# Mutating a nanobody against a CPCC domain protein

The target was a cysteine-rich CPCC domain-containing protein from Pseudomonadaceae.

Target sequence: MLYTCPCCGHFSFADAPGSYEICPICFWEDDLLQLCFPDARGGANAVSLIEAQVNFVQWGACERRFRDQVRPPTIEDEKDERWFALWQRRADYPSLEEDHGGPLVAGEEACYWLRPTPGGR

Starting nanobody, numbered sequentially along the chain: QVQLVESGGGLVQAGGSLRLSCAASGSISSIDAMGWYRQAPGKQRDFLAVIFSDGITNYADSVKGRFTISRDNAKNTAYLQMNSLKVEDTAVYYCAAALEIGDPLSYWGQGTQVTVSS

Computed backbone of the complex, before any changes:
Amino acid sequence: MLYTCPCCGHFSFADAPGSYEICPICFWEDDLLQLCFPDARGGANAVSLIEAQVNFVQWGACERRFRDQVRPPTIEDEKDERWFALWQRRADYPSLEEDHGGPLVAGEEACYWLRPTPGGR
Amino acid sequence: QVQLVESGGGLVQAGGSLRLSCAASGSISSIDAMGWYRQAPGKQRDFLAVIFSDGITNYADSVKGRFTISRDNAKNTAYLQMNSLKVEDTAVYYCAAALEIGDPLSYWGQGTQVTVSS
């Protein structure tokens, strides 16, 4: 079973969220803190998850500096149909403050694309 | 299956303005992102601006406040308004597009030359 990379939406991780695996398509490192708080910078990845998603559009990698260390997705790299780019729907999900004092959500509850839409939509 | 054609390039005096256009055609139902890049002689291609189908934009720091990206979704066309042009803006300007949300910009135009003279 493969798990979805939150930066590019492809099933590229062998382990559940928080594995610290590096996505071969976009070079995002699987940091649970940055998944739970998608505006957080300075975790395993220098950029936030939201920044990484935009960078992937612009450069084909989570950061410009990694564009030569990744590969484009192929037909064998299945994209998760449930995943969406967070910038499209950011207002529907809690804003992350720079306060990292609270406990982290684990498992599927950490994956914003699997959560129920706030307000029932 | 998607073709991008840039236009509007040319010679302009420093301090002047140009408006570039990029028309997309071919077998397309939608375009999520359109962007502009440039490549000066001897340099790598560099990002300038991107606009998404919902109107969100992002700019390189080097052009913020001087360049404005816009799009006309009905015409599948993106525009780059370039103001306060400098000699350093001399480059070949490329349009790029991505069809699906979250996909990298992977369709490219052939480029249009912009030359800024002092």

All structures and binding changes came from computer predictions of each variant's interface, not from measurements.

## 1. P104→G

Mutating P104→G in the binder's CDR3 was predicted to make it bind far more weakly. The proline had rested against target F56 and G60, whereas the glycine variant could not be placed reliably on the target. Glycine removes both a packing surface and a restraint on the backbone, and either loss may have mattered. The starting design remained the reference, the best design so far.

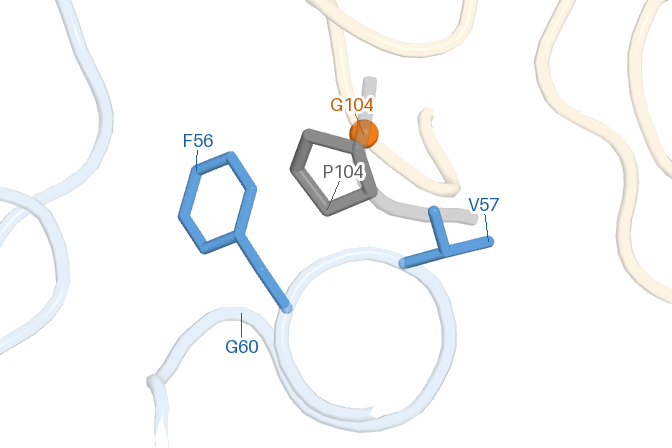
P104→G overlaid on the reference pose near target F56, V57 and G60, with the old side chain in gray, the new in orange and target residues in blue. In every panel, a dashed line is a polar contact in that particular model; the description keeps to bonds found in a majority of the models.

## 2. D103→G

One position earlier, D103→G was expected to hurt binding and was not kept. The aspartate had formed a salt bridge with target K79, while glycine only grazed that lysine and target V57. Losing the charge pair was the likeliest cause, although a looser loop could have contributed.

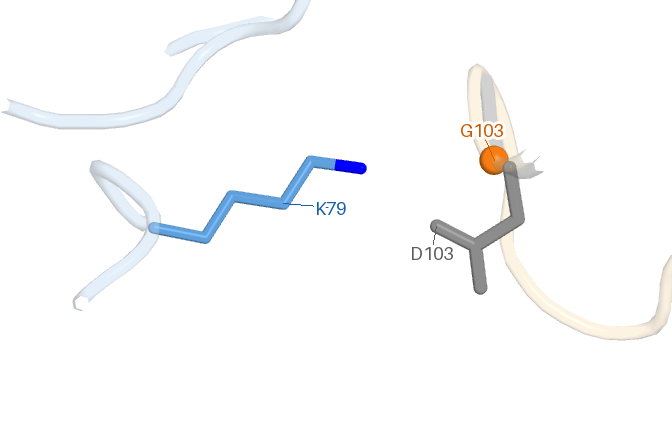
D103→G beside target K79.

## 3. I56→L and D103→N

With I56→L in CDR2 and D103→N in CDR3, the binder was predicted to bind more tightly. Leucine lay against target W87, as isoleucine had, and asparagine replaced the salt bridge to target K79 with a hydrogen bond. A neutral polar partner for the lysine thus seemed acceptable, but the contacts did not explain the gain or assign it to either mutation. Both entered the reference.

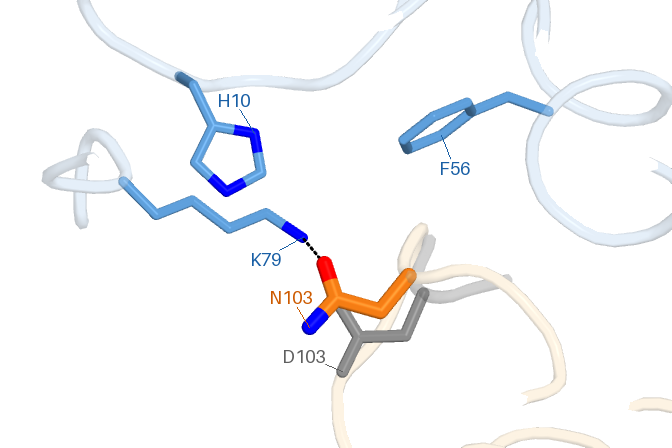
D103→N among target H10, F56 and K79.

## 4. G102→T and N103→L

The pair G102→T and N103→L was expected to hurt badly, so the reference stood. Binder G102 had sat in light contact with target F56, V57, K79, W83 and W87, and binder N103 had hydrogen-bonded to K79. The variant yielded no dependable arrangement of the complex. Branched threonine may have crowded or distorted the loop, and leucine's side chain could not supply the hydrogen bond.

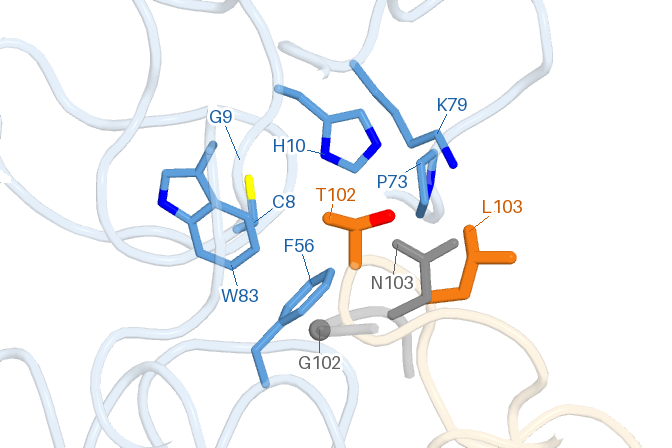
G102→T and N103→L with target residues including H10, F56, K79 and W83.

## 5. E100→D and I101→L

A variant carrying E100→D and I101→L was predicted to bind much more weakly and was dropped. Either acid at position 100 merely brushed target K79. Residue 101 kept its backbone hydrogen bond to that lysine, but its side chain moved from target Q88 to A85 and W87. Elsewhere, binder F52 gained contact with target V54, while binder N103 lost its hydrogen bond to K79. These conservative mutations may together have shifted the loop enough to disturb a neighbour.

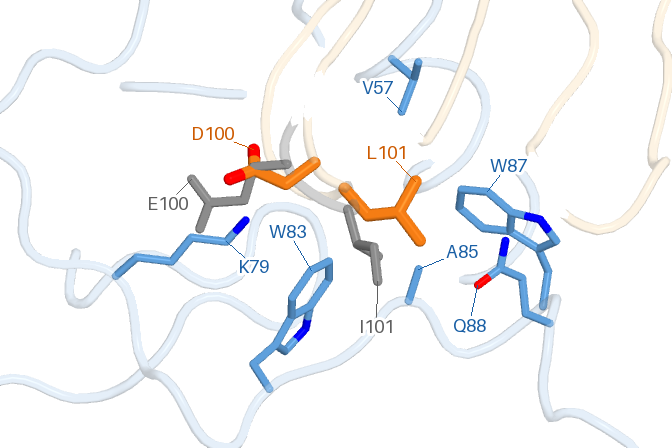
E100→D and I101→L near target K79, A85, W87 and Q88.

## 6. I101→L and N103→W

Combining I101→L with N103→W was expected to hurt, and neither was retained. Leucine preserved the backbone bond to target K79 but met target F84 instead of Q88. Tryptophan gave up asparagine's hydrogen bond to K79 and lay against target P73 and T74, while binder P104 gained contact with target V57. The new packing apparently did not make up for what was lost.

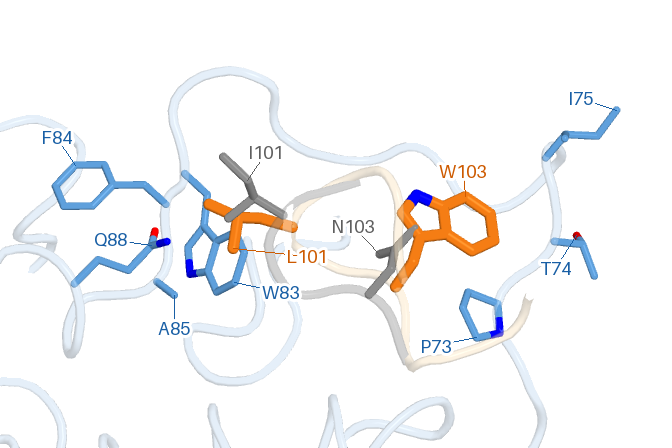
I101→L and N103→W near target P73, T74, F84 and Q88.

## 7. F52→L

In CDR2, F52→L gave a variant predicted to bind more weakly, leaving the reference unchanged. Phenylalanine had spanned target V57 and W87, but the smaller leucine reached only W87. The hydrogen bond from binder framework residue Q44 to target R67 also disappeared. The broad, flat ring probably covered this hydrophobic patch better than a branched side chain could.

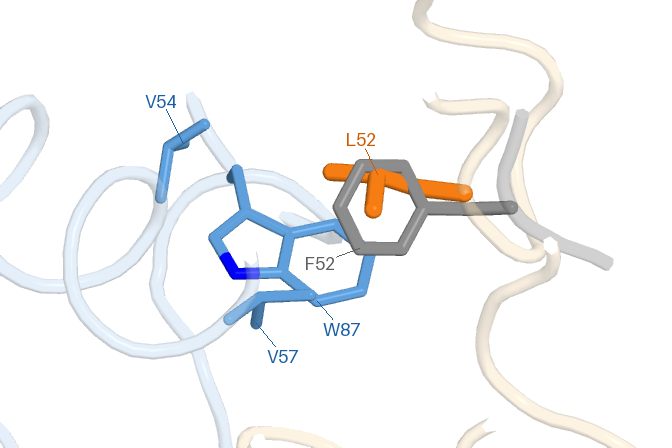
F52→L beside target V54, V57 and W87.

## 8. F52→Y

At the same position, F52→Y was expected to hurt severely and was discarded. Whereas phenylalanine had fitted against target V57 and W87, the tyrosine variant had no trustworthy binding geometry. Tyrosine adds only a hydroxyl, so the site may have lacked room or a hydrogen-bond partner for it. Taken with the leucine result, this suggested a close match to phenylalanine's size and nonpolar character.

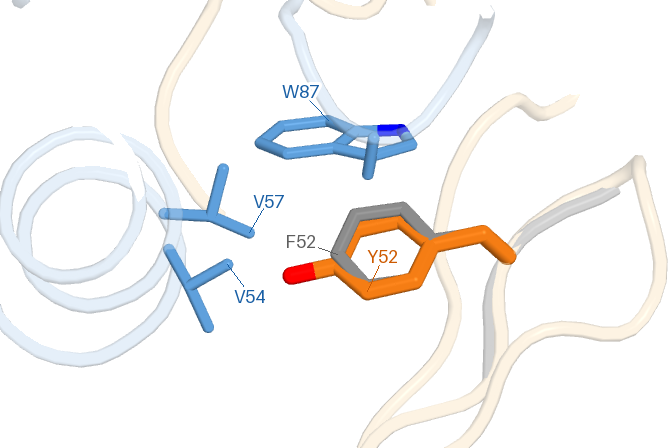
F52→Y overlaid on the reference pose, with target V54, V57 and W87.

## 9. N103→E

The single mutation N103→E was predicted to make the binder bind more tightly, and this variant became the reference. Asparagine had offered a hydrogen bond to target K79. Glutamate lay against that lysine, formed a salt bridge with it and also hydrogen-bonded to target H10. Its extra methylene plausibly let the charged end reach both partners.

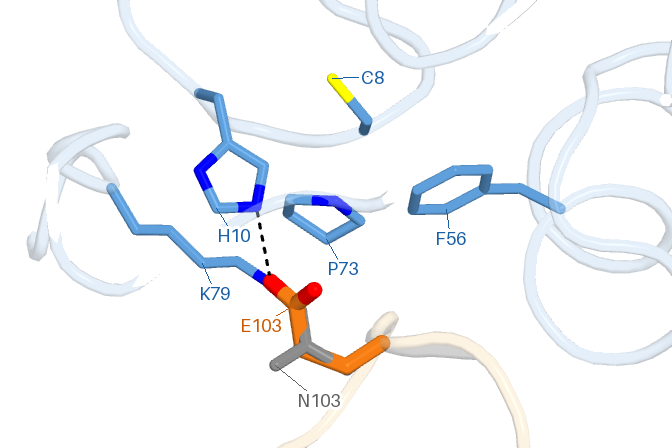
N103→E among target C8, H10, F56, P73 and K79.

## 10. E100→D and E103→D

Shortening two acids through E100→D and E103→D was expected to hurt greatly, so both glutamates stayed. Aspartate at 103 kept the salt bridge to target K79 but lost the packing against it and the bond to target H10. Binder P104 also parted from target G60. Shorter reach at 103 was a plausible cause. Position 100 had no stable target contact in either form, but an effect on loop shape could not be excluded.

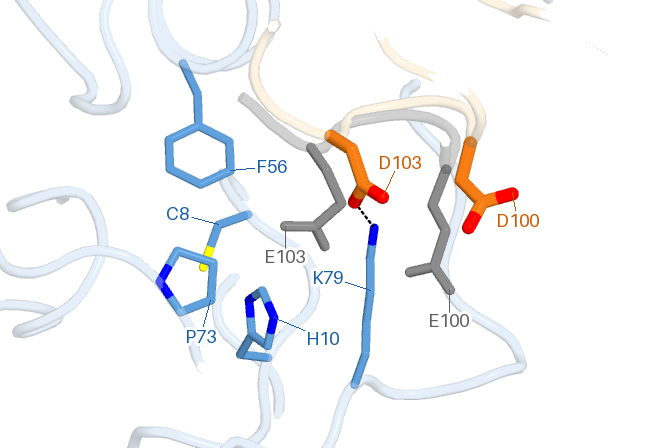
E100→D and E103→D with target C8, H10, F56, P73 and K79.

## 11. F52→G and N58→G

After F52→G and N58→G, the binder was predicted to bind far more weakly, and the reference was kept. Binder F52 had covered target V57 and W87, and binder N58 had hydrogen-bonded to target Q58. Without these side chains, the nanobody's position was uncertain. Lost packing, the missing polar bond and a more flexible CDR2 could all have contributed.

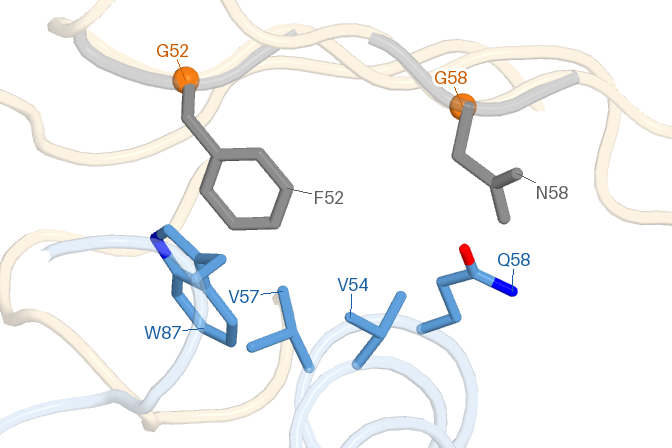
F52→G and N58→G overlaid on the reference pose, with target V54, V57, Q58 and W87.

## 12. I101→P and E103→D

Together, I101→P and E103→D were expected to hurt and were not carried forward. Proline maintained isoleucine's backbone bond to target K79 and its contact with target Q88. Aspartate again held only the salt bridge, without glutamate's bond to target H10 or its packing along K79. The visible losses lay at 103, but that did not show proline to be harmless.

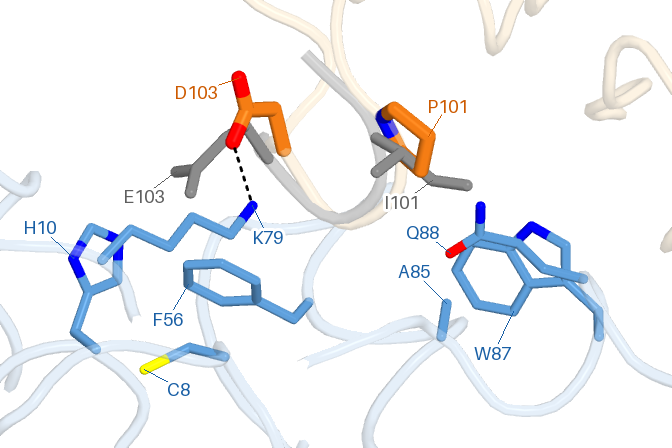
I101→P and E103→D near target H10, K79, W87 and Q88.

## 13. I101→P

With I101→P alone, the variant was also predicted to bind more weakly and was set aside. The backbone bond to target K79 and the contact with target Q88 both survived, so the contacts did not explain the result. Proline's ring may have imposed an unfavorable backbone shape at this point in the loop.

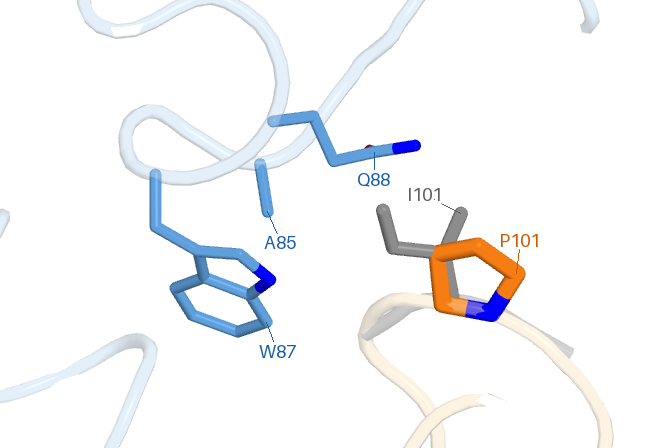
I101→P beside target A85, W87 and Q88.

## 14. V50→Y and E103→D

Pairing V50→Y in CDR2 with E103→D was expected to hurt a great deal, and the reference held. The compact valine had sat against target Q58, while glutamate had engaged target H10 and K79. No reliable placement emerged for the variant. Tyrosine may have been too bulky beside Q58, although its effect could not be separated from that of the shorter acid.

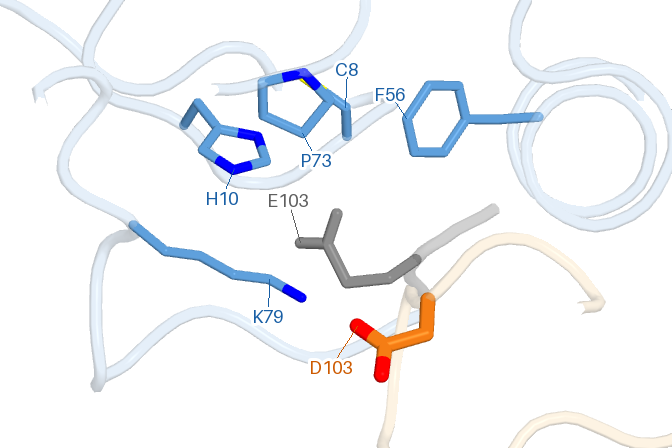
E103→D among target C8, H10, F56, P73 and K79.

## 15. I101→L and E103→F

The variant with I101→L and E103→F was predicted to bind much more weakly and was not adopted. Leucine kept the backbone bond to target K79 and spread across target W83, F84, W87 and Q88. Phenylalanine lay against target H10, P73 and K79 but lacked glutamate's hydrogen bond and salt bridge.

Elsewhere, binder E100 gained a salt bridge to target K79, the backbone of binder G102 bonded to target H10, and binder P104 met target V57. A richer set of contacts therefore did not mean a better prediction, perhaps because the loop had rearranged around a nonpolar ring at a site suited to polar groups.

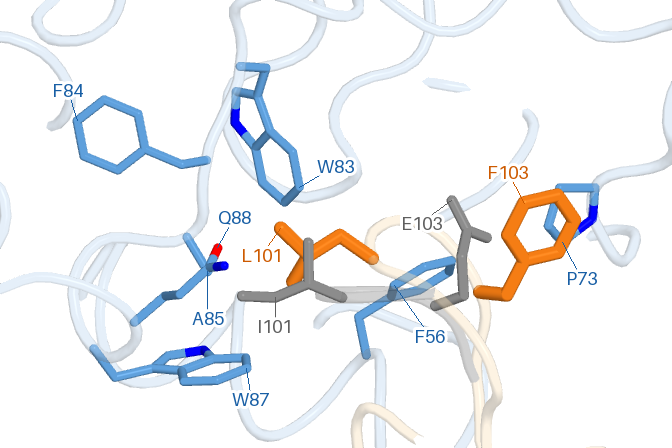
I101→L and E103→F near target P73, W83, F84, W87 and Q88.

## 16. L56→Y and I101→T

Introducing L56→Y and I101→T was expected to help, and both joined the reference. Tyrosine kept leucine's contact with target W87 and extended to target R90, whose flat, charged group can pair well with an aromatic ring. Threonine retained the backbone bond to target K79 but gave up the packing against target Q88, and binder P104 lost a contact with target P73. The gain may have come from tyrosine's reach, from threonine being more polar than isoleucine while similarly branched, or from both.

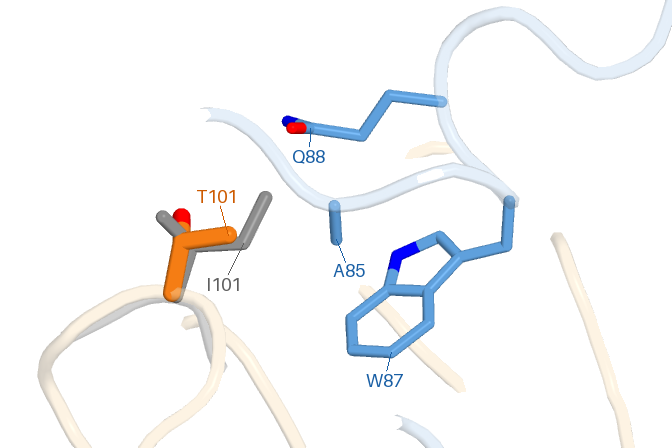
I101→T beside target A85, W87 and Q88.

## The resulting design and the target's preferences

Variant 16 was the best overall, carrying I56→Y, I101→T and D103→E relative to the start. It was predicted to bind far more tightly than the starting nanobody, with a confidently modelled interface.

Final sequence: QVQLVESGGGLVQAGGSLRLSCAASGSISSIDAMGWYRQAPGKQRDFLAVIFSDGYTNYADSVKGRFTISRDNAKNTAYLQMNSLKVEDTAVYYCAAALETGEPLSYWGQGTQVTVSS

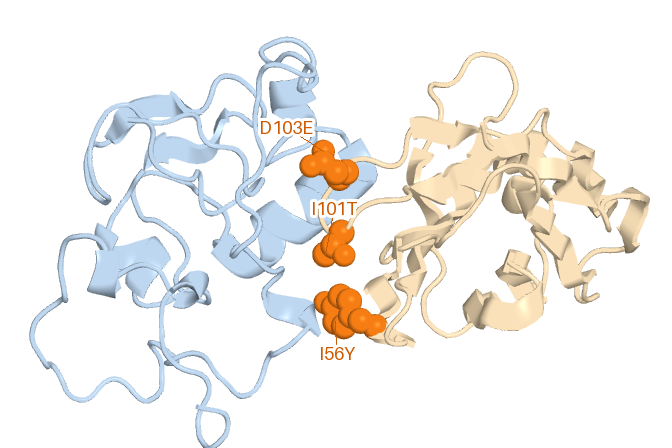
The final complex, with the target in pale blue, the binder in pale orange and side chains that differ from the start as orange spheres.

Several binder positions that were never mutated supported the modelled interface. In the framework, Y37 hydrogen-bonded to the backbone of target Q58 and touched target W59, F47 lay against both, Q44 bonded to target R67, and D46 formed a salt bridge with target R64. In CDR3, L105 held target V57 through packing and a bond between backbones.

In CDR2, the predictions favored phenylalanine at 52 against target V57 and W87, over both leucine and tyrosine. The best design also had a compact valine at 50 and a hydrogen-bonding asparagine at 58, both facing target Q58, and an aromatic tyrosine at 56 across target W87 and R90. These three positions were tested only in combinations.

In CDR3, the predictions favored a long acid, glutamate, at 103 to engage target H10 and K79, and proline at 104 against target F56 and G60. Position 101 bonded to K79 through its backbone and fared best in designs with β-branched isoleucine or threonine. The predictions argued against proline at 101 and glycine at 103 or 104. On the less certain evidence of paired mutations, they also favored keeping binder E100 and G102 and avoiding leucine at 101 and large hydrophobic side chains at 103.